The target was a DUF2283 domain-containing protein from Alcaligenaceae.

Target sequence: MRLLHPNPKRKDPVVLEYRDGTQLLFSYEVPIAAFIPGQGYIVSDEDMSPTNERRVAEWVDFSNAREVSQDQIFHVITSRRNLTAEEAE

Starting minibinder sequence: NEEEEEARRFLERMAAYFYVIYELLEEGEEGQDEEEVREFVARLSRGLVRMVEEFYRRRLRRRA

Predicted complex (target, then binder):
């Protein structure tokens, strides 16, 4: 897992990259978009500030992304770490 | 019911922040700038605290 900067001149947004290639785009402390290998790009359907729209656009073309609920963005993180299922195995 | 759904959403978001913080601190890349990781963790932690405070205030307001 590592942190990446789509715009090397700025400290935000920050991309969290997992070892399997899954990526989450964070604006400050909020994940607002994700890339899922085999599924593609998703972005939050919440109203975005012009700043957040720009941050997403620096990373992905919006025409290539699906709009999903903010809860679904958080679920990208929790579904990878299903502690009950993974720990039981 | 709306209260149960709100609680479930709150707990899932809390879990997401804890998972990210835990993995960054335990499994971060060796070449990653430690100060950058700590700054990001601090941001997530502040967001987590803010989220707890907001949820708690909503619950208290309803009881009053």
């Amino acid at each position: 897992m590592r942190l990446l900067h789509p715009n090397p001149k700025r400290k935000d947004p920050v991309v969290l990259e997992y070892r399997d290639g899954t990526q989450l785009l964070f604006s400050y402390e909020v994940p607002i978009a994700a890339f899922i290998p085999g599924q593609g790009y998703i972005v939050s359907d919440e109203d975005m500030s012009p700043t957040n729209e720009r941050r997403v656009a620096e990373w992905v073309d919006f025409s290539n992304a699906r709009e999903v609920s903010q809860d679904q963005i958080f679920h990208v993180i929790t579904s990878r770490r299903n502690l009950t299922a993974e720990e039981a195995e | 019911n709306e209260e149960e759904e709100e609680a479930r959403r709150f707990l899932e978001r809390m879990a997401a922040y804890f998972y990210v913080i835990y993995e960054l601190l335990e499994e971060g890349e060796e070449g990653q700038d430690e100060e950058e990781v700590r700054e990001f963790v601090a941001r997530l932690s502040r967001g987590l605290v803010r989220m707890v405070e907001e949820f708690y205030r909503r619950r208290l307001r309803r009881r009053a």

All structures, and the effect of every change, were computed predictions rather than measurements.

The first mutant changed the binder's Arg9 to Gln, Glu23 to Pro and Arg43 to Glu, and it scored level with the starting design. Salt bridges to the target's Asp71, Arg81 and Asp12 disappeared, although Gln9 still hydrogen-bonded to Asp71, and Glu43 sat near the like-charged target Glu29. Those bridges appeared dispensable. The starting design remained the template, the best design so far and the basis for further changes.

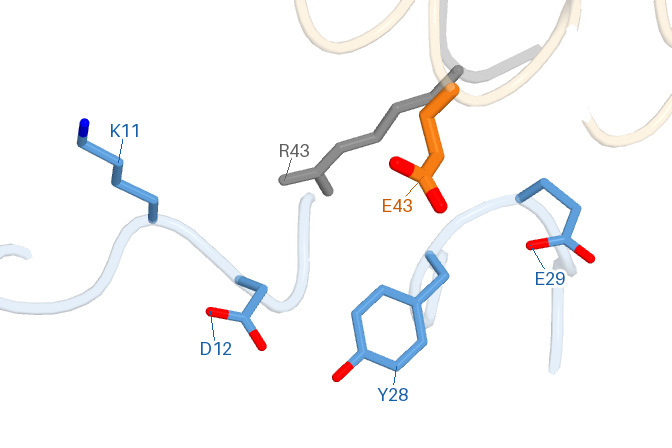
Arg43 to Glu, with the old side chain in gray, the new one in orange, and target Lys11, Asp12, Tyr28 and Glu29 in blue. Only one of the repeated predictions is pictured each time, with dashes for its possible hydrogen bonds; only those that persist from model to model count as bonds in the text.

Changing Arg13 to Pro, Tyr19 to Arg and Leu24 to Pro gave a mutant that scored below the template. Pro13 lost the salt bridge to target Asp71, Arg19 brought a positive charge near target Arg80, and Pro24 gave up most of leucine's contact with target Met1, Leu3 and Leu16. The prolines may also have strained the binder's first helix.

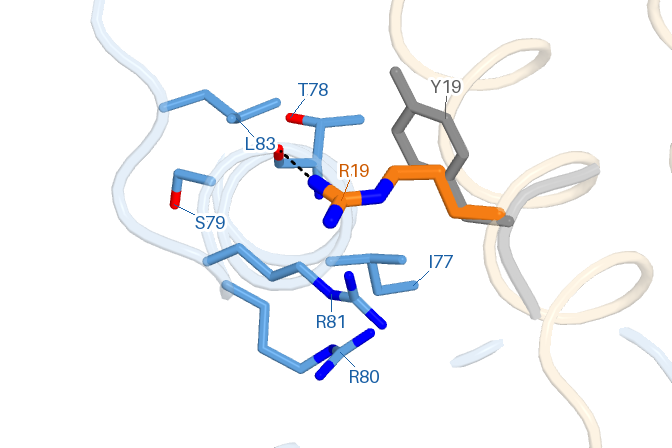
Tyr19 to Arg, beside target Thr78, Arg80 and Arg81.

Tyr19 to Leu, Glu30 to Pro and Gln32 to Ser together scored about the same as the template. Leu19 kept tyrosine's contacts and added target Ile77, while Ser32 lost a hydrogen bond to the backbone of target Leu3. Loop position 30 had no lasting contact either way. As with any tie, the changes were not kept.

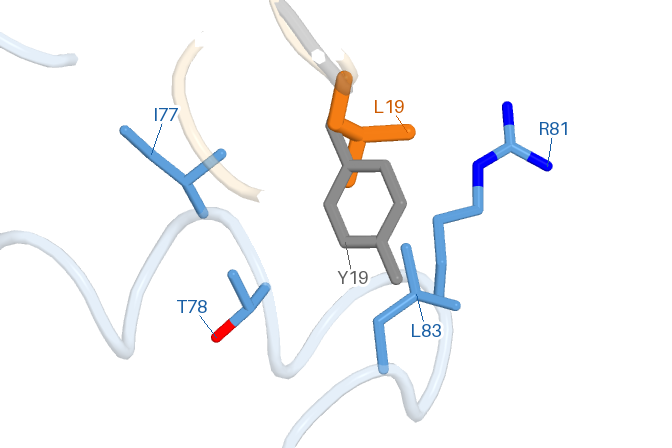
Tyr19 to Leu, among target Ile77, Thr78, Arg81 and Leu83.

With Ala16 to Trp, Tyr17 to Met and Arg50 to Lys, the design scored below the template. Trp16 reached more of the target helix from Phe74 to Thr78, but the binder's Glu12 lost its hydrogen bonds there, possibly through crowding. Target Glu29 also lost both its backbone hydrogen bond from Tyr17 and its salt bridge with Arg50.

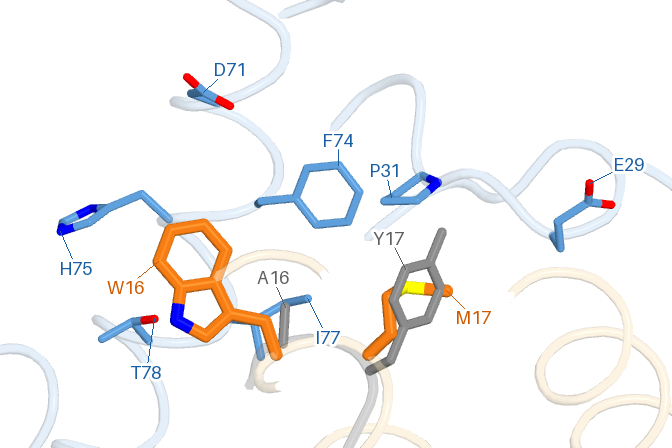
Ala16 to Trp and Tyr17 to Met, with target Glu29, Phe74, His75, Ile77 and Thr78.

A mutant pairing Tyr17 to Phe with Leu44 to Tyr scored below the template. Without its hydroxyl, residue 17 could not hydrogen-bond to the backbone of target Glu29, and it lost steady contact with target Phe74 too. Tyr44 still lay against target Phe26 but left Glu29. The hydroxyl may have anchored the ring, though either change could have been responsible.

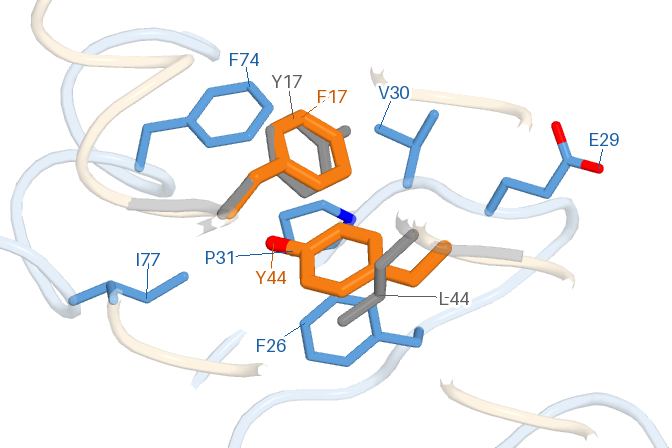
Leu44 to Tyr and Tyr17 to Phe, near target Phe26, Glu29 and Phe74.

Next came Glu12 to His, Val20 to Leu and Glu36 to Asp, which scored above the template. His12 kept a hydrogen bond to target Thr78 and rested against Phe74 and His75. The longer Leu20 traded target Leu16 for Phe26 while holding Ile77, and Asp36 preserved the hydrogen bond to target His5. Better coverage of the target's aromatic rings plausibly helped, but no change was tested alone. All three entered the template.

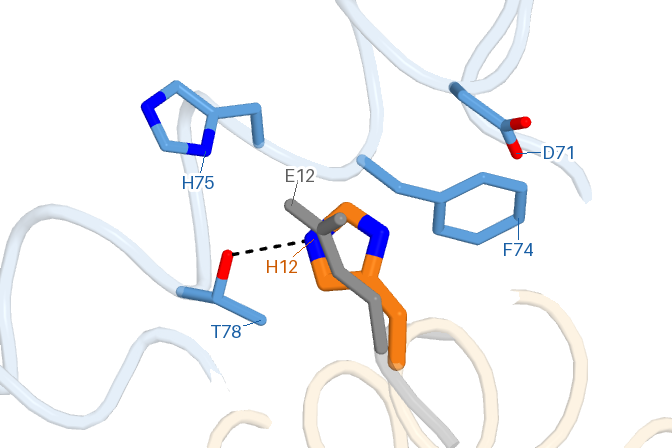
Glu12 to His, facing target Phe74, His75 and Thr78.

Leu24 to Phe, Phe40 to Asp and Arg50 to Ala scored far below this new template. Phe40 had covered the target's Leu3, Val14 and Phe26, whereas Asp40 reached only Leu3, and a charge on that hydrophobic patch was probably costly. Meanwhile, Phe24 exchanged target Leu3 for Leu16, Ala50 could not form the salt bridge to target Glu29, and the binder's Asp36 lost hold of target His5.

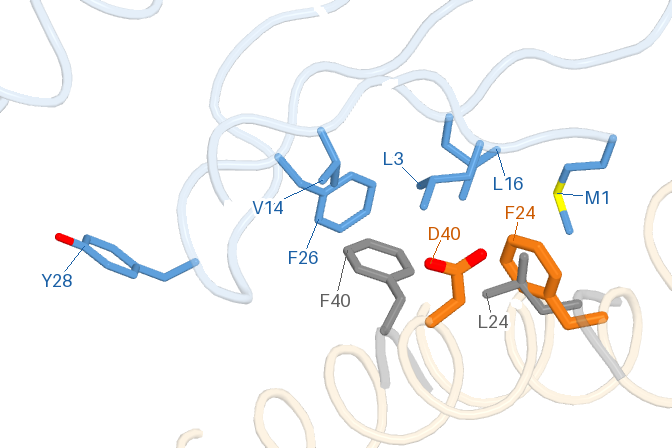
Phe40 to Asp and Leu24 to Phe, with target Met1, Leu3, Val14, Leu16 and Phe26.

The mutant carrying Tyr17 to His, Glu29 to Phe and Gln32 to Trp scored below the template. Each change removed a hydrogen bond to the target's backbone, at its Glu29, Met1 and Leu3 respectively. Trp32 gained contact with target Leu16, but the extra bulk apparently did not compensate.

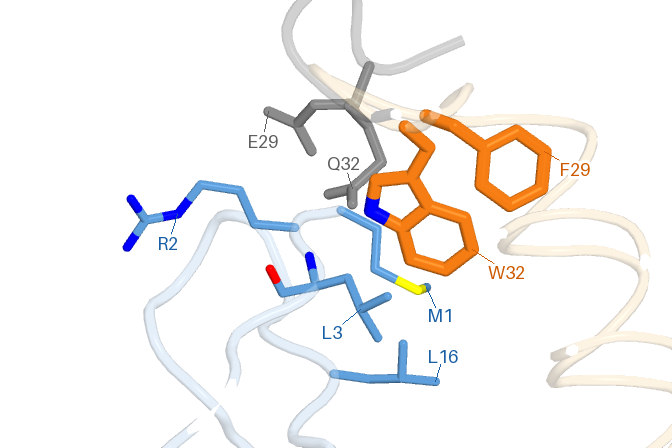
Gln32 to Trp and Glu29 to Phe, beside target Met1, Arg2, Leu3 and Leu16.

Ala15 to Asn with Gln32 to Met scored on a par with the template. Residue 15 only grazed target Thr78 in either form. Met32 stayed against target Arg2 and Leu3 without glutamine's hydrogen bond, suggesting that this bond was optional.

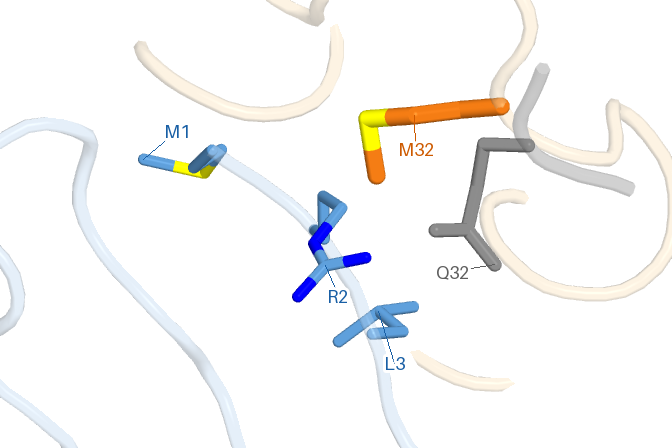
Gln32 to Met, alongside target Met1, Arg2 and Leu3.

Changing Arg43 to His and Leu44 to Met made no appreciable difference. His43 gave up the salt bridge to target Asp12 and the hydrogen bond to the Lys11 backbone, but lay against Tyr28 and Glu29. Met44, hydrophobic like leucine, retained the contacts with target Phe26 and Glu29.

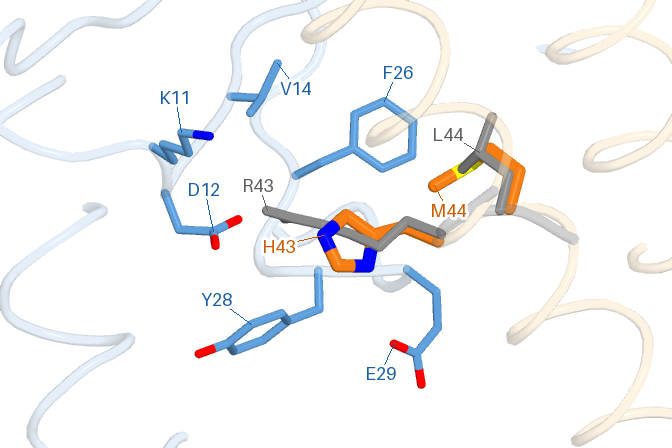
Arg43 to His and Leu44 to Met, with target Asp12, Phe26, Tyr28 and Glu29.

A mutant with Glu27 to Lys, Asp36 to Glu and Val37 to Leu roughly matched the template. Residues 27 and 37 only brushed the target before and after. Glu36 kept the hydrogen bond to target His5 and added contact with Leu3, so either acidic side chain seemed to fit.

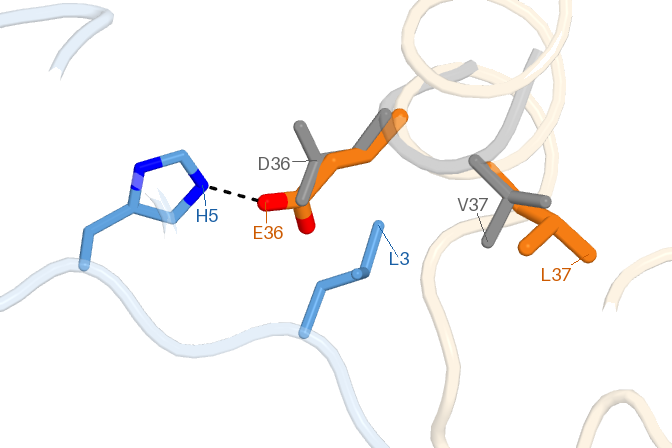
Asp36 to Glu and Val37 to Leu, near target Leu3 and His5.

Leu20 to Phe and Leu44 to Asn together scored level with the template. Phe20 added target Leu16 to the existing contacts with Phe26 and Ile77, while the polar Asn44 largely withdrew from target Phe26 and Glu29. A gain may have offset a loss, or neither mattered much.

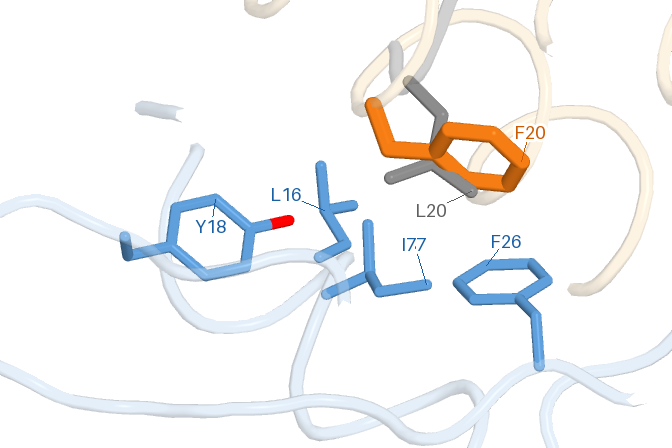
Leu20 to Phe, among target Leu16, Tyr18, Phe26 and Ile77.

After Gln32 to Thr and Asp36 to Glu, the design scored much as the template did. Thr32 touched target Leu3 without bonding to its backbone, and Glu36 again held target His5. The binder's Arg50 also lost its salt bridge to target Glu29, with no evident net cost.

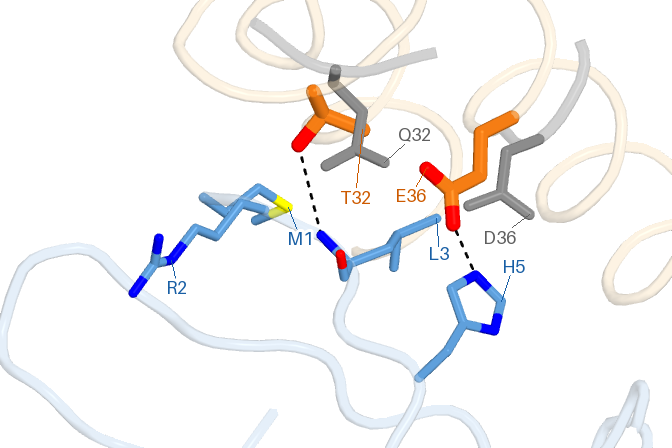
Gln32 to Thr and Asp36 to Glu, beside target Arg2, Leu3 and His5.

Combining Arg8 to Asn, Arg13 to Ile and Arg43 to His put the mutant below the template. Ile13 still touched target Phe74 but lost the salt bridge to Asp71. That loss was the likeliest cause, since residue 8 had no lasting contact and His43 had been tolerated earlier. However, His43 made only faint contact this time and may have contributed.

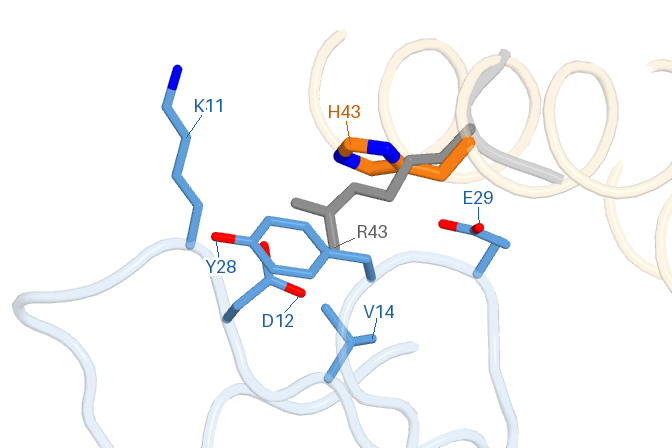
Arg43 to His, near target Lys11, Asp12, Tyr28 and Glu29.

Glu4 to Asp, Tyr17 to Ser and Leu44 to Tyr scored below the template. Residue 4 lay outside the interface, and Tyr44 kept leucine's target partners. The short Ser17 reached neither the target's Glu29 backbone nor its Phe74. This pointed again to Tyr17, although a cost from the bulkier Tyr44 could not be excluded.

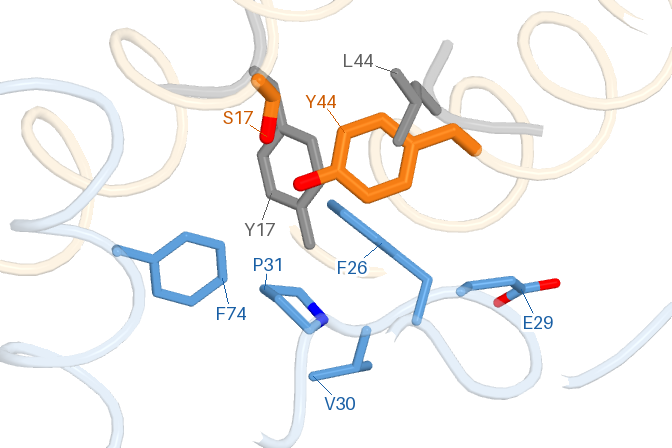
Leu44 to Tyr and Tyr17 to Ser, with target Phe26, Glu29 and Phe74.

The mutant with Tyr19 to Leu, Leu20 to Ala and Glu29 to Asp scored about even with the template. Leu19 lay against target Ile77, Thr78 and Arg81, while Ala20 lost target Phe26 and only skimmed Ile77. In the binder's loop, Asp29 and Glu27 each gained a backbone-to-backbone hydrogen bond with target Met1, perhaps balancing the lost packing.

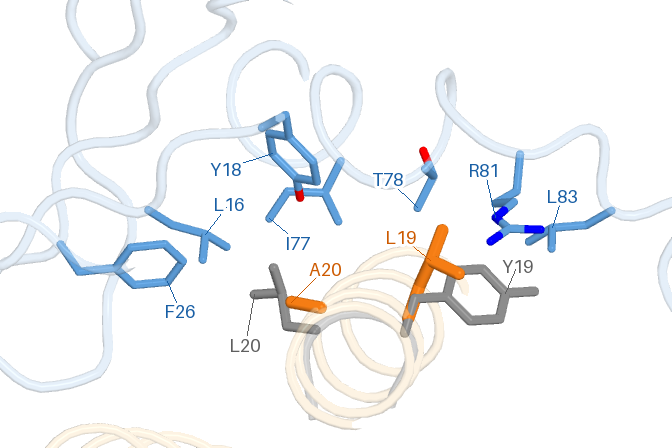
Tyr19 to Leu and Leu20 to Ala, facing target Phe26, Ile77, Thr78 and Arg81.

Pairing Glu23 to Leu with Glu29 to Asp produced a mutant that scored above the template. Leu23 gave up a salt bridge to target Arg81, kept Met1, and gained Tyr18 and Asn82, suggesting that this partly nonpolar spot suited leucine. Asp29 again paired its backbone with that of target Met1, and it also touched Arg2. Because Asp29 had earlier appeared only with other changes, the credit could not be divided. Both changes were kept.

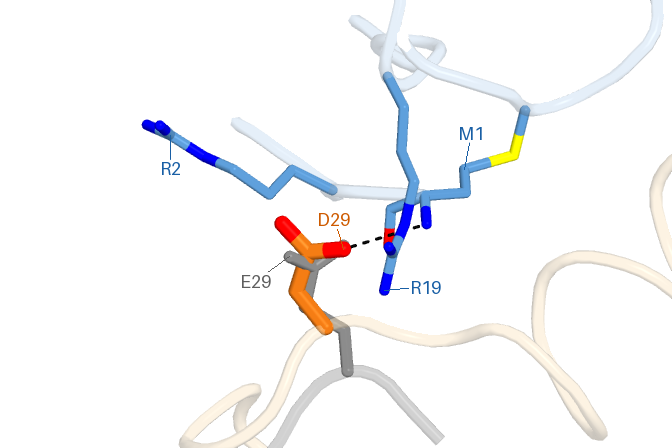
Glu29 to Asp, beside target Met1, Arg2 and Arg19.

That mutant was the best overall, scoring far above the starting design with a confidently predicted interface. It carried Glu12 to His, Val20 to Leu, Glu23 to Leu, Glu29 to Asp and Glu36 to Asp.

Final sequence: NEEEEEARRFLHRMAAYFYLIYLLLEEGDEGQDEEDVREFVARLSRGLVRMVEEFYRRRLRRRA

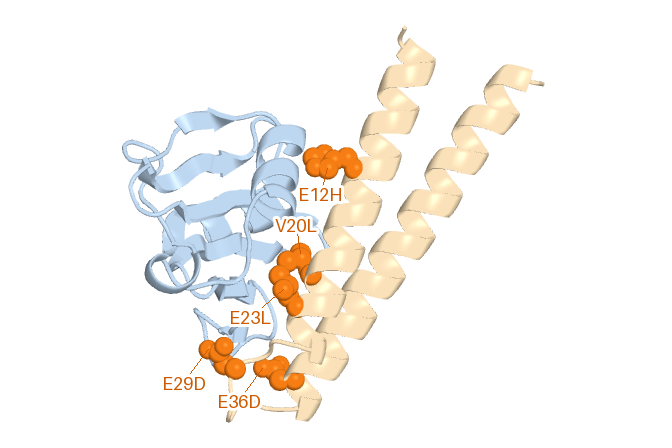
The final complex, with the target in pale blue, the binder in pale orange and the side chains that differ from the start as orange spheres.

For this target, the predictions favored a hydrophobic center, with the binder's Leu20, Leu23, Leu24 and Phe40 covering target Met1, Leu3, Val14, Leu16, Tyr18, Phe26 and Ile77. Against the target helix, they favored His12 beside Phe74, His75 and Thr78, a small Ala16, and a positive Arg13 paired with Asp71. Tyr17 linked that helix to the backbone of target Glu29, and every mutant replacing it scored lower. Near the target's N-terminus, the favored design had Asp29 bonded to Met1 and an acidic residue at 36 bonded to His5.

Binder positions 9, 19, 32, 43 and 44 accepted some substitutions, as did 20, and several salt bridges seemed expendable. The changes always came in groups, so individual blame remained an inference. Still, the predictions disfavored mutants that lost Tyr17 or Arg13, put a charge at 40, placed Arg at 19, added bulk with Trp16 or Tyr44, put large aromatics at loop positions 29 and 32, or set prolines at 13 and 24.